Student: The target is a RES family NAD+ phosphorylase from an unclassified Brevibacterium: MGRDRVTLQAPSVSLDGFLSKYVRKGTRWHRAHRRTLGAWFYASGMEGRFDLPAPDGTCYVANTAEVAARELIGPDFIEQGIVSDSFLDDRVVSQIILPTEANCAKTTDKDAFKFRLSNEISSTADYELTQGWAKSFRAAGFTGIWYQPRYSPDKGRALALFGPGGVMDVECLDRRELREVVAEMIKLDVVSTSLASAYEILDEPLE

The starting nanobody, numbered sequentially, is: EVQLVESGGGVVQPGGSLRLSCVASRITVSTYSMAWYRQTPGNQRDWLATILSSGRTSYADSVKGRFTVSRDNAKNTVYLQMNSLRPEDTALYYCRDANSIYWGQGTLVTVSS

Backbone model:
């Protein structure tokens, strides 16, 4: 086997008894989304790391506005050092109140190793693999996944929450322009580019 | 269009108190999440507090215990009670629907001896 391949495999053991993280209803979380759309969407497009197929879906939230922003701009910024001006202008970050409690699979627990889970679940681009893990966590009775987001390695935390596909109403404490959040983290040259348009639909609500 | 008018700003000594008011037109404040913010020159606006349509409140750590958000549905008004004021609380204060990104004129609070 080569040193350059992903070592994580599809789930091969029962995930019953996998480590859990309970997340209370009413806790504060953040989601980046298009300004014209609602703040809560269970995605079924299979383009997200832990998307579930229709009629189910997955909603992604982050512990801070900065983490939510990093997950959104990360591909373009890491690859090219730029972020599209129109991409920033079209998007907001909402601080929301978690609408339901969640019993999440805690993928950041050291004992996840005994289930043959590595941190590759949070970093691999093999989304068929990570979506297979999401399906297995749901089958084991978890209502979401507690994970280390790809672009926030320190204290960043994210939830991938399972539910029926589509839009759900959520209460919002605050809403900030994405440009404002990004400007607090980094100084970067923001330019118009067609390259950023390939990522516009990731983690956004659909009508 | 929705109009929100902030008032109650002024000059106060450190340790003093002020109550800010936010009077709404064209919306019923009890059906929205209403939020307070402040801004100092050269800085982005900071979120301070939100009162949800349910009446539940949430606060930024910097003001928790000193500031209280409330509403009077009969007057269609949201309040920010500010106690134990510090020179660092000197700012232009705004109210807004928490889901909006558009700003009004604000009301100036100056805390100085």
């Amino acid at each position: 086997m080569g040193r350059d391949r992903v070592t994580l495999q599809a789930p091969s053991v029962s995930l019953d008894g996998f480590l859990s993280k309970y997340v209370r209803k009413g806790t504060r979380w953040h989601r980046a989304h298009r300004r014209t759309l609602g703040a809560w969407f269970y995605a079924s497009g299979m383009e997200g790391r832990f998307d579930l197929p229709a009629p189910d879906g997955t909603c992604y939230v982050a512990n801070t506005a900065e983490v939510a922003a990093r997950e959104l701009i990360g591909p373009d910024f890491i690859e090219q050092g730029i972020v599209s001006d129109s991409f920033l202008d079209d998007r907001v970050v909402s601080q929301i109140i978690l609408p339901t409690e969640a019993n999440c699979a805690k993928t950041t627990d050291k004992d996840a190793f005994k289930f043959r889970l590595s941190n590759e679940i949070s970093s691999t681009a093999d989304y068929e693999l990570t979506q297979g893990w999401a399906k297995s966590f749901r089958a084991a009775g978890f209502t979401g996944i507690w994970y280390q987001p790809r672009y926030s390695p320190d204290k960043g935390r994210a939830l991938a929450l399972f539910g029926p596909g589509g839009v759900m109403d959520v209460e919002c404490l605050d809403r900030r322009e994405l440009r404002e959040v990004v400007a607090e983290m980094i100084k970067l040259d923001v330019v118009s580019t067609s390259l950023a348009s390939a990522y516009e639909i990731l983690d956004e609500p659909l009508e | 269009e929705v109009q929100l008018v902030e008032s109650g700003g002024g000059v106060v000594q450190p340790g003093g108190s002020l109550r800010l008011s936010c009077v709404a037109s064209r919306i019923t404040v009890s059906t929205y999440s209403m939020a307070w913010y402040r801004q100092t020159p050269g800085n982005q606006r900071d979120w301070l507090a939100t009162i949800l349509s349910s009446g539940r409140t949430s606060y930024a750590d910097s003001v928790k215990g000193r500031f209280t958000v409330s509403r009077d549905n009969a007057k269609n008004t949201v309040y920010l009670q500010m106690n134990s004021l510090r020179p660092e609380d000197t700012a232009l204060y705004y109210c807004r629907d928490a889901n909006s990104i558009y700003w009004g004129q604000g009301t100036l609070v100056t805390v100085s001896s």

Tutor: All structures and binding outcomes here come from computed models, not measurements.

Student: Is p.Thr50Met/p.Tyr59Val tolerated without loss of affinity?

Tutor: No, predicted affinity falls sharply. In CDR2, Thr50 hydrogen-bonds to the backbone of target Leu173, and Tyr59's backbone bonds to target Arg28. Methionine lacks threonine's hydroxyl, but the variant has no reliable placement, and either edit could be responsible.

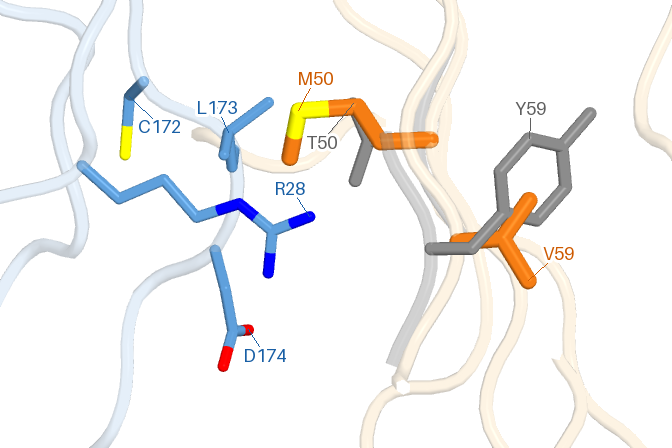
Overlay of p.Thr50Met/p.Tyr59Val on the earlier pose, with old side chains gray, new ones orange, and target Arg28 and Cys172 to Asp174 blue. In every panel, a dashed line is a polar contact in that particular model; the discussion ignores those that don't recur across predictions.

Student: Which binds more strongly, p.Asn99Trp or the running best?

Tutor: The running best, by a wide predicted margin. Asn99 in CDR3 touches target Cys172 and hydrogen-bonds to target Arg175. Tryptophan may be too bulky here, and the complex becomes uncertain.

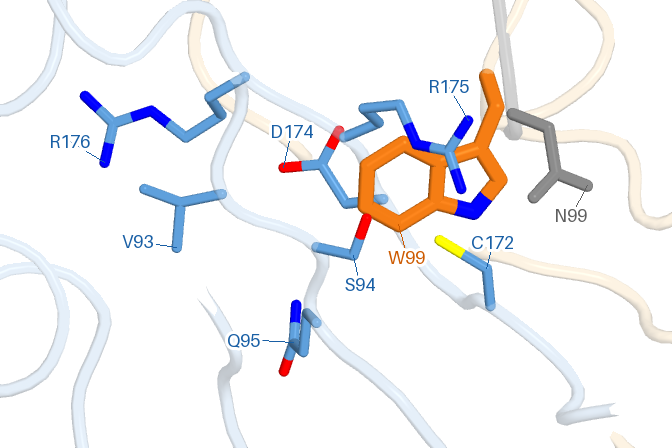
Overlay of p.Asn99Trp on the earlier pose, near target Cys172, Asp174, Arg175 and Arg176.

Student: Does p.Ala98Glu reduce binding?

Tutor: Yes, greatly, in the prediction. Ala98 in CDR3 rests against target Leu173 and pairs its backbone with that of target Arg175. A long, charged side chain probably fits poorly there, and no dependable pose emerges.

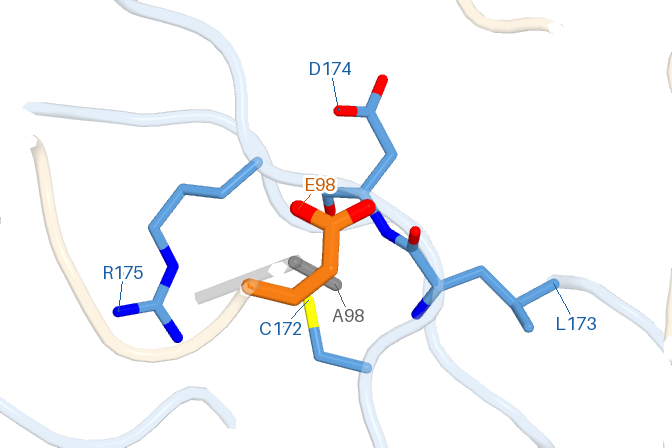
Overlay of p.Ala98Glu on the earlier pose, beside target Cys172 to Arg175.

Student: Does p.Tyr102Ala do anything to binding at all?

Tutor: Yes, it is predicted to weaken it severely, leaving the docking uncertain. Tyr102 has no consistent target contact, so contacts don't explain this. Its ring might support CDR3's shape.

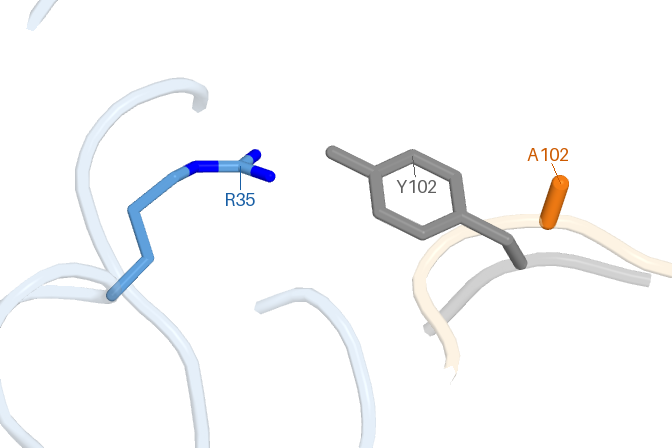
Overlay of p.Tyr102Ala on the earlier pose, with target Arg35.

Student: Can the binder take p.Ala98Asp without losing affinity?

Tutor: No, the predicted loss is large, with no trustworthy pose. Aspartate is shorter than glutamate yet fails too. Alanine's snug position by target Leu173 may exclude extra bulk or negative charge, especially with target Asp174 nearby.

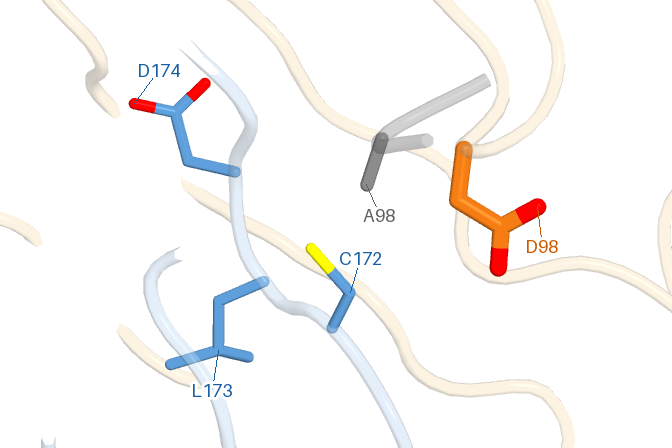
Overlay of p.Ala98Asp on the earlier pose, beside target Cys172, Leu173 and Asp174.

Student: How does p.Thr50Val rank against the running best?

Tutor: The running best is predicted to bind more strongly. Valine is threonine's size and still touches target Leu173, but loses the bond to its backbone, suggesting that the hydroxyl matters. Binder Ser58 gains a bond to target Arg28 but leaves Leu173, while binder Gln44 and Tyr59 each lose a hydrogen bond.

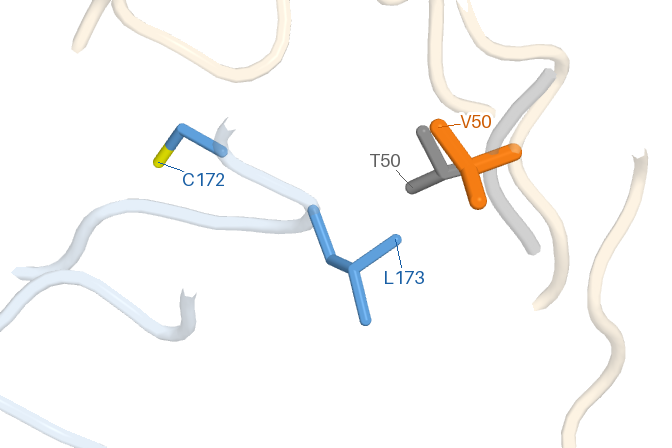
Close-up of p.Thr50Val with target Cys172 and Leu173.

Student: Does p.Ala35Pro weaken binding?

Tutor: Yes, modelled binding drops. Either residue at this CDR1 position only grazes target Leu173, but binder Ala98 loses its backbone bond to target Arg175. Proline may distort the strand that supports CDR3.

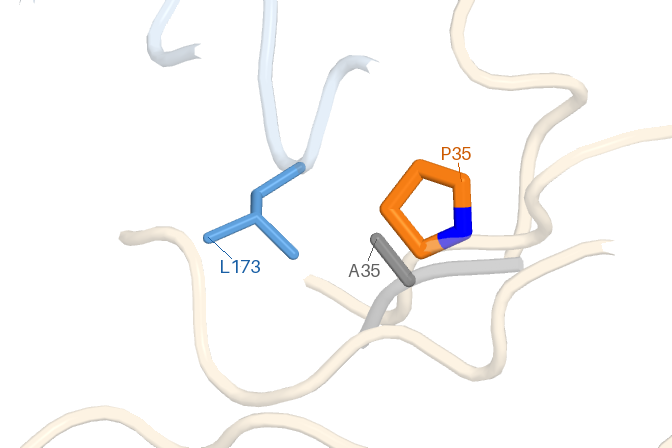
Close-up of p.Ala35Pro with target Leu173.

Student: Does p.Ser58Tyr have any effect?

Tutor: Yes, it strengthens predicted binding and becomes the running best. Ser58 in CDR2 touches only target Leu173, whereas tyrosine also reaches target Arg28 and Ile97. Covering that largely nonpolar patch plausibly outweighs the loss of binder Asn99's backbone bond to target Arg175.

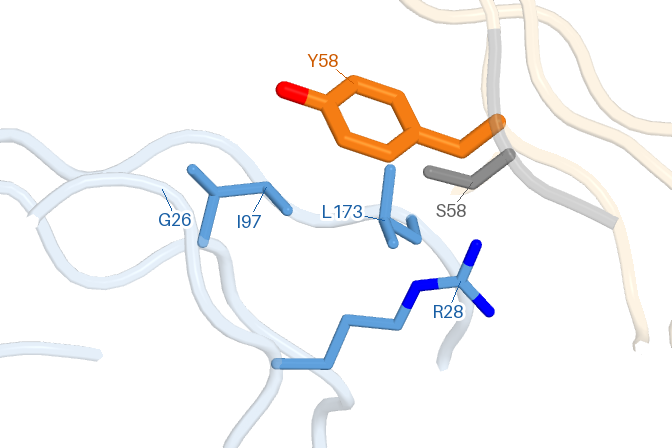
Close-up of p.Ser58Tyr with target Gly26, Arg28, Ile97 and Leu173.

Student: Is p.Ser33Asp/p.Leu52Pro tolerated?

Tutor: No, expected affinity drops steeply, and the binder's position is unresolved. Ser33 in CDR1 skims target Cys172, and Leu52 in CDR2 lies against target Glu171. Aspartate could be repelled by this acidic stretch, or proline could bend CDR2; the pair doesn't distinguish them.

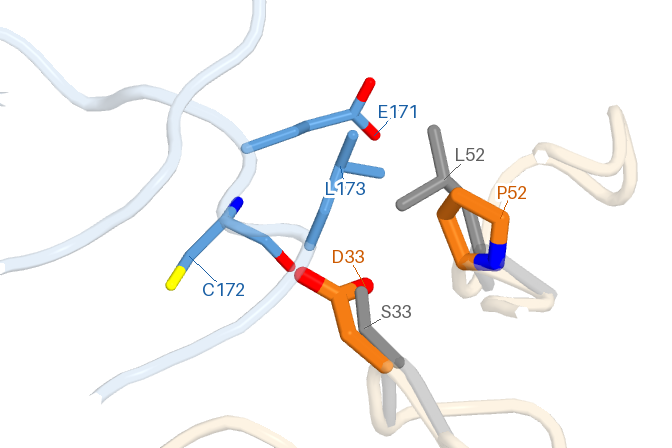
Overlay of p.Ser33Asp/p.Leu52Pro on the earlier pose, near target Glu171, Cys172 and Leu173.

Student: Which is stronger, p.Leu52Ser/p.Ser100Asp or the running best?

Tutor: The running best is predicted to be far stronger, and the variant finds no convincing pose. Serine offers less surface than Leu52 against target Glu171, while Ser100 in CDR3 only brushes target Arg175. Both variants that replace Leu52 fail, but each also adds an aspartate, so the cause stays open.

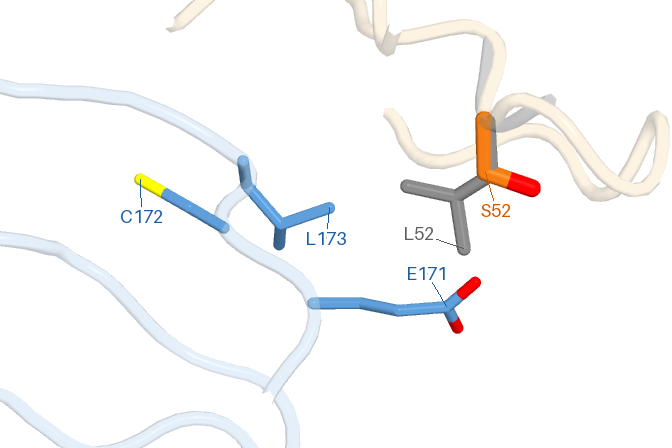
Overlay of the p.Leu52Ser edit on the earlier pose, near target Glu171, Cys172 and Leu173.

Student: Does p.Arg96Ala reduce binding?

Tutor: Yes, computed binding declines. Arg96 in CDR3 forms a salt bridge with target Asp174 and bonds to target Arg175's backbone; alanine does neither. Binder Ser100 picks up a bond to that backbone, but binder Ala98 loses its own, and binder Ile101 leaves target Glu177. The arginine seems to anchor the loop.

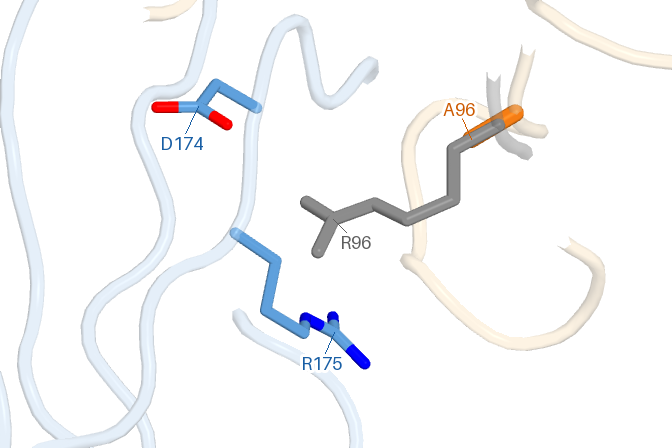
Close-up of p.Arg96Ala with target Asp174 and Arg175.

Student: Does p.Ser53Arg change binding at all?

Tutor: Yes, predicted binding improves, making this the running best. Ser53 in CDR2 has no lasting contact, but arginine forms salt bridges with target Asp169 and Glu171, and its backbone also bonds to Glu171. A long, positive side chain appears to suit this acidic loop. Binder Asn99 also regains its backbone bond to target Arg175.

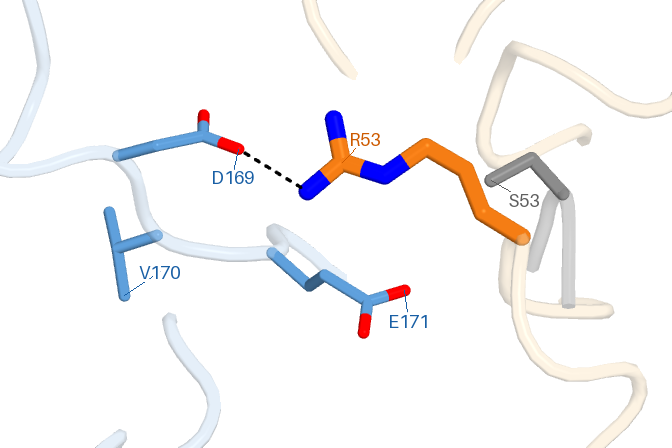
Close-up of p.Ser53Arg with target Asp169, Val170 and Glu171.

Student: Does affinity survive p.Arg53Asp?

Tutor: No, predicted affinity collapses, and no reliable complex forms. Aspartate cannot bridge to target Asp169 and Glu171 and probably repels them. At this position, positive beats neutral, and negative fares much worse.

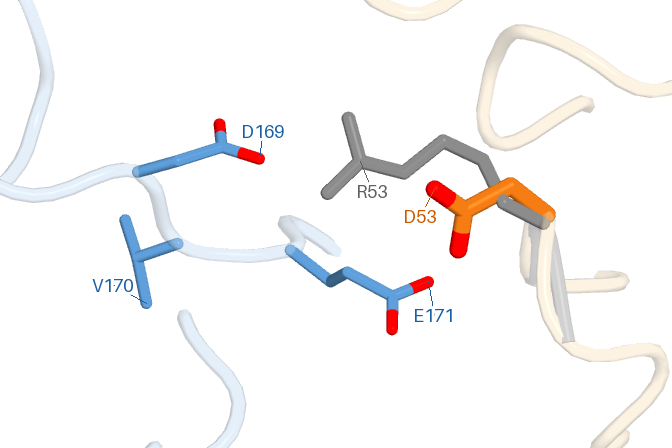
Overlay of p.Arg53Asp on the earlier pose, beside target Asp169, Val170 and Glu171.

Student: Where does p.Arg53Ser/p.Tyr58Phe rank against the running best?

Tutor: Below it in predicted binding. Serine gives up the salt bridges and hardly reaches target Glu171. Phenylalanine still covers target Arg28, Ile97 and Leu173, but lacks the bond Tyr58 now makes to target Gly26's backbone. Arginine has already outperformed serine, so its removal could explain the drop; the hydroxyl's value isn't isolated.

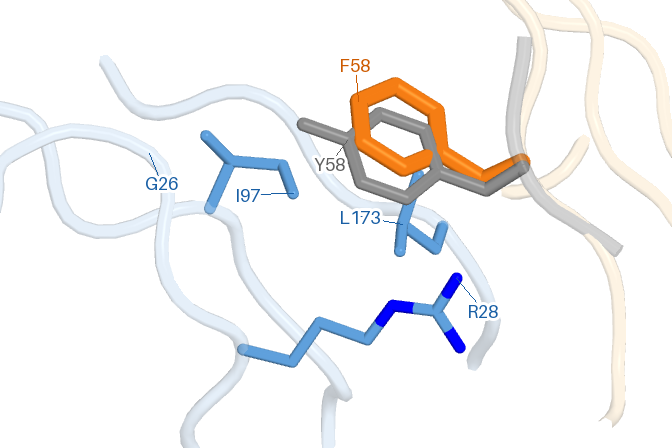
Close-up of the p.Tyr58Phe edit with target Gly26, Arg28, Ile97 and Leu173.

Student: Does p.Thr57Ile/p.Asn99Glu reduce binding?

Tutor: No, it increases predicted binding, and both edits join the running best. Glu99 keeps the backbone bond to target Arg175, turns the side-chain hydrogen bond into a salt bridge, and touches target Cys172. Position 57 in CDR2 makes no regular contact before or after. Nearby, binder Leu52 reaches target Leu173 and binder Ser54 bonds to target Glu171, though binder Arg53 no longer lies against Glu171. The new charge pair is a plausible cause, but neither edit is tested alone.

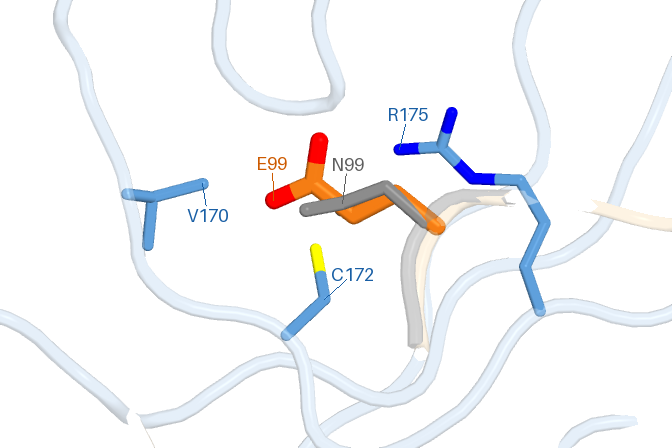
Close-up of the p.Asn99Glu edit with target Val170, Cys172 and Arg175.

Student: Does p.Val29Ile do anything to binding?

Tutor: Not really; it is predicted to be neutral and isn't kept. Neither side chain at this CDR1 position consistently engages the target, so the extra carbon probably has little to act on.

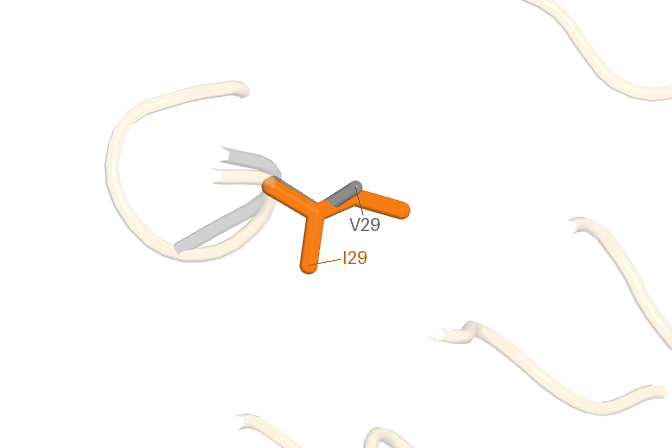
Close-up of p.Val29Ile, with no target residue near enough to draw.

Student: Which design comes out best overall?

Tutor: The one carrying p.Ser53Arg/p.Thr57Ile/p.Ser58Tyr/p.Asn99Glu, with a confidently modelled interface and far better predicted binding than the start: EVQLVESGGGVVQPGGSLRLSCVASRITVSTYSMAWYRQTPGNQRDWLATILRSGRIYYADSVKGRFTVSRDNAKNTVYLQMNSLRPEDTALYYCRDAESIYWGQGTLVTVSS

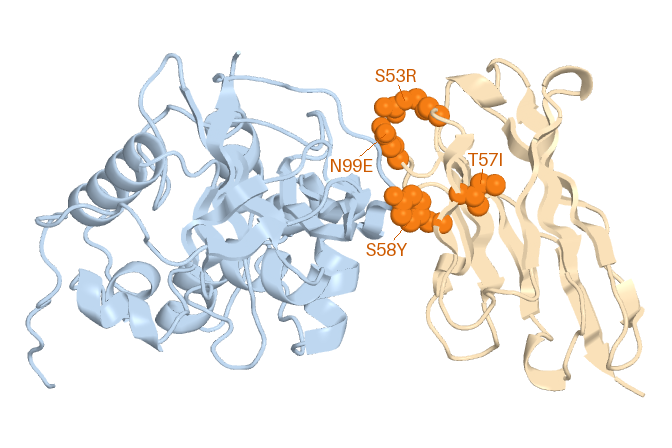
The whole final complex, with the target pale blue, the binder pale orange and the changed side chains as orange spheres.

Student: What does this target want from a binder?

Tutor: The predictions favor a close fit along target Asp169 to Glu177, with charges matched locally. On the binder, that means arginine at 53 for the target's acidic loop, arginine at 96 for target Asp174 and, less certainly, glutamate at 99 for target Arg175. Around target Leu173, they favor threonine's hydroxyl at 50, a small alanine at 98, and tyrosine at 58, which extends to target Arg28 and Ile97. Binder framework residues Tyr37, Gln44 and Trp47 also contact the target, though no variant tests them.

The predictions argue against acidic residues at binder positions 53 and 98, tryptophan at 99 and proline at 35. They also favor keeping Tyr102 despite its lack of steady contact and, more tentatively, Leu52.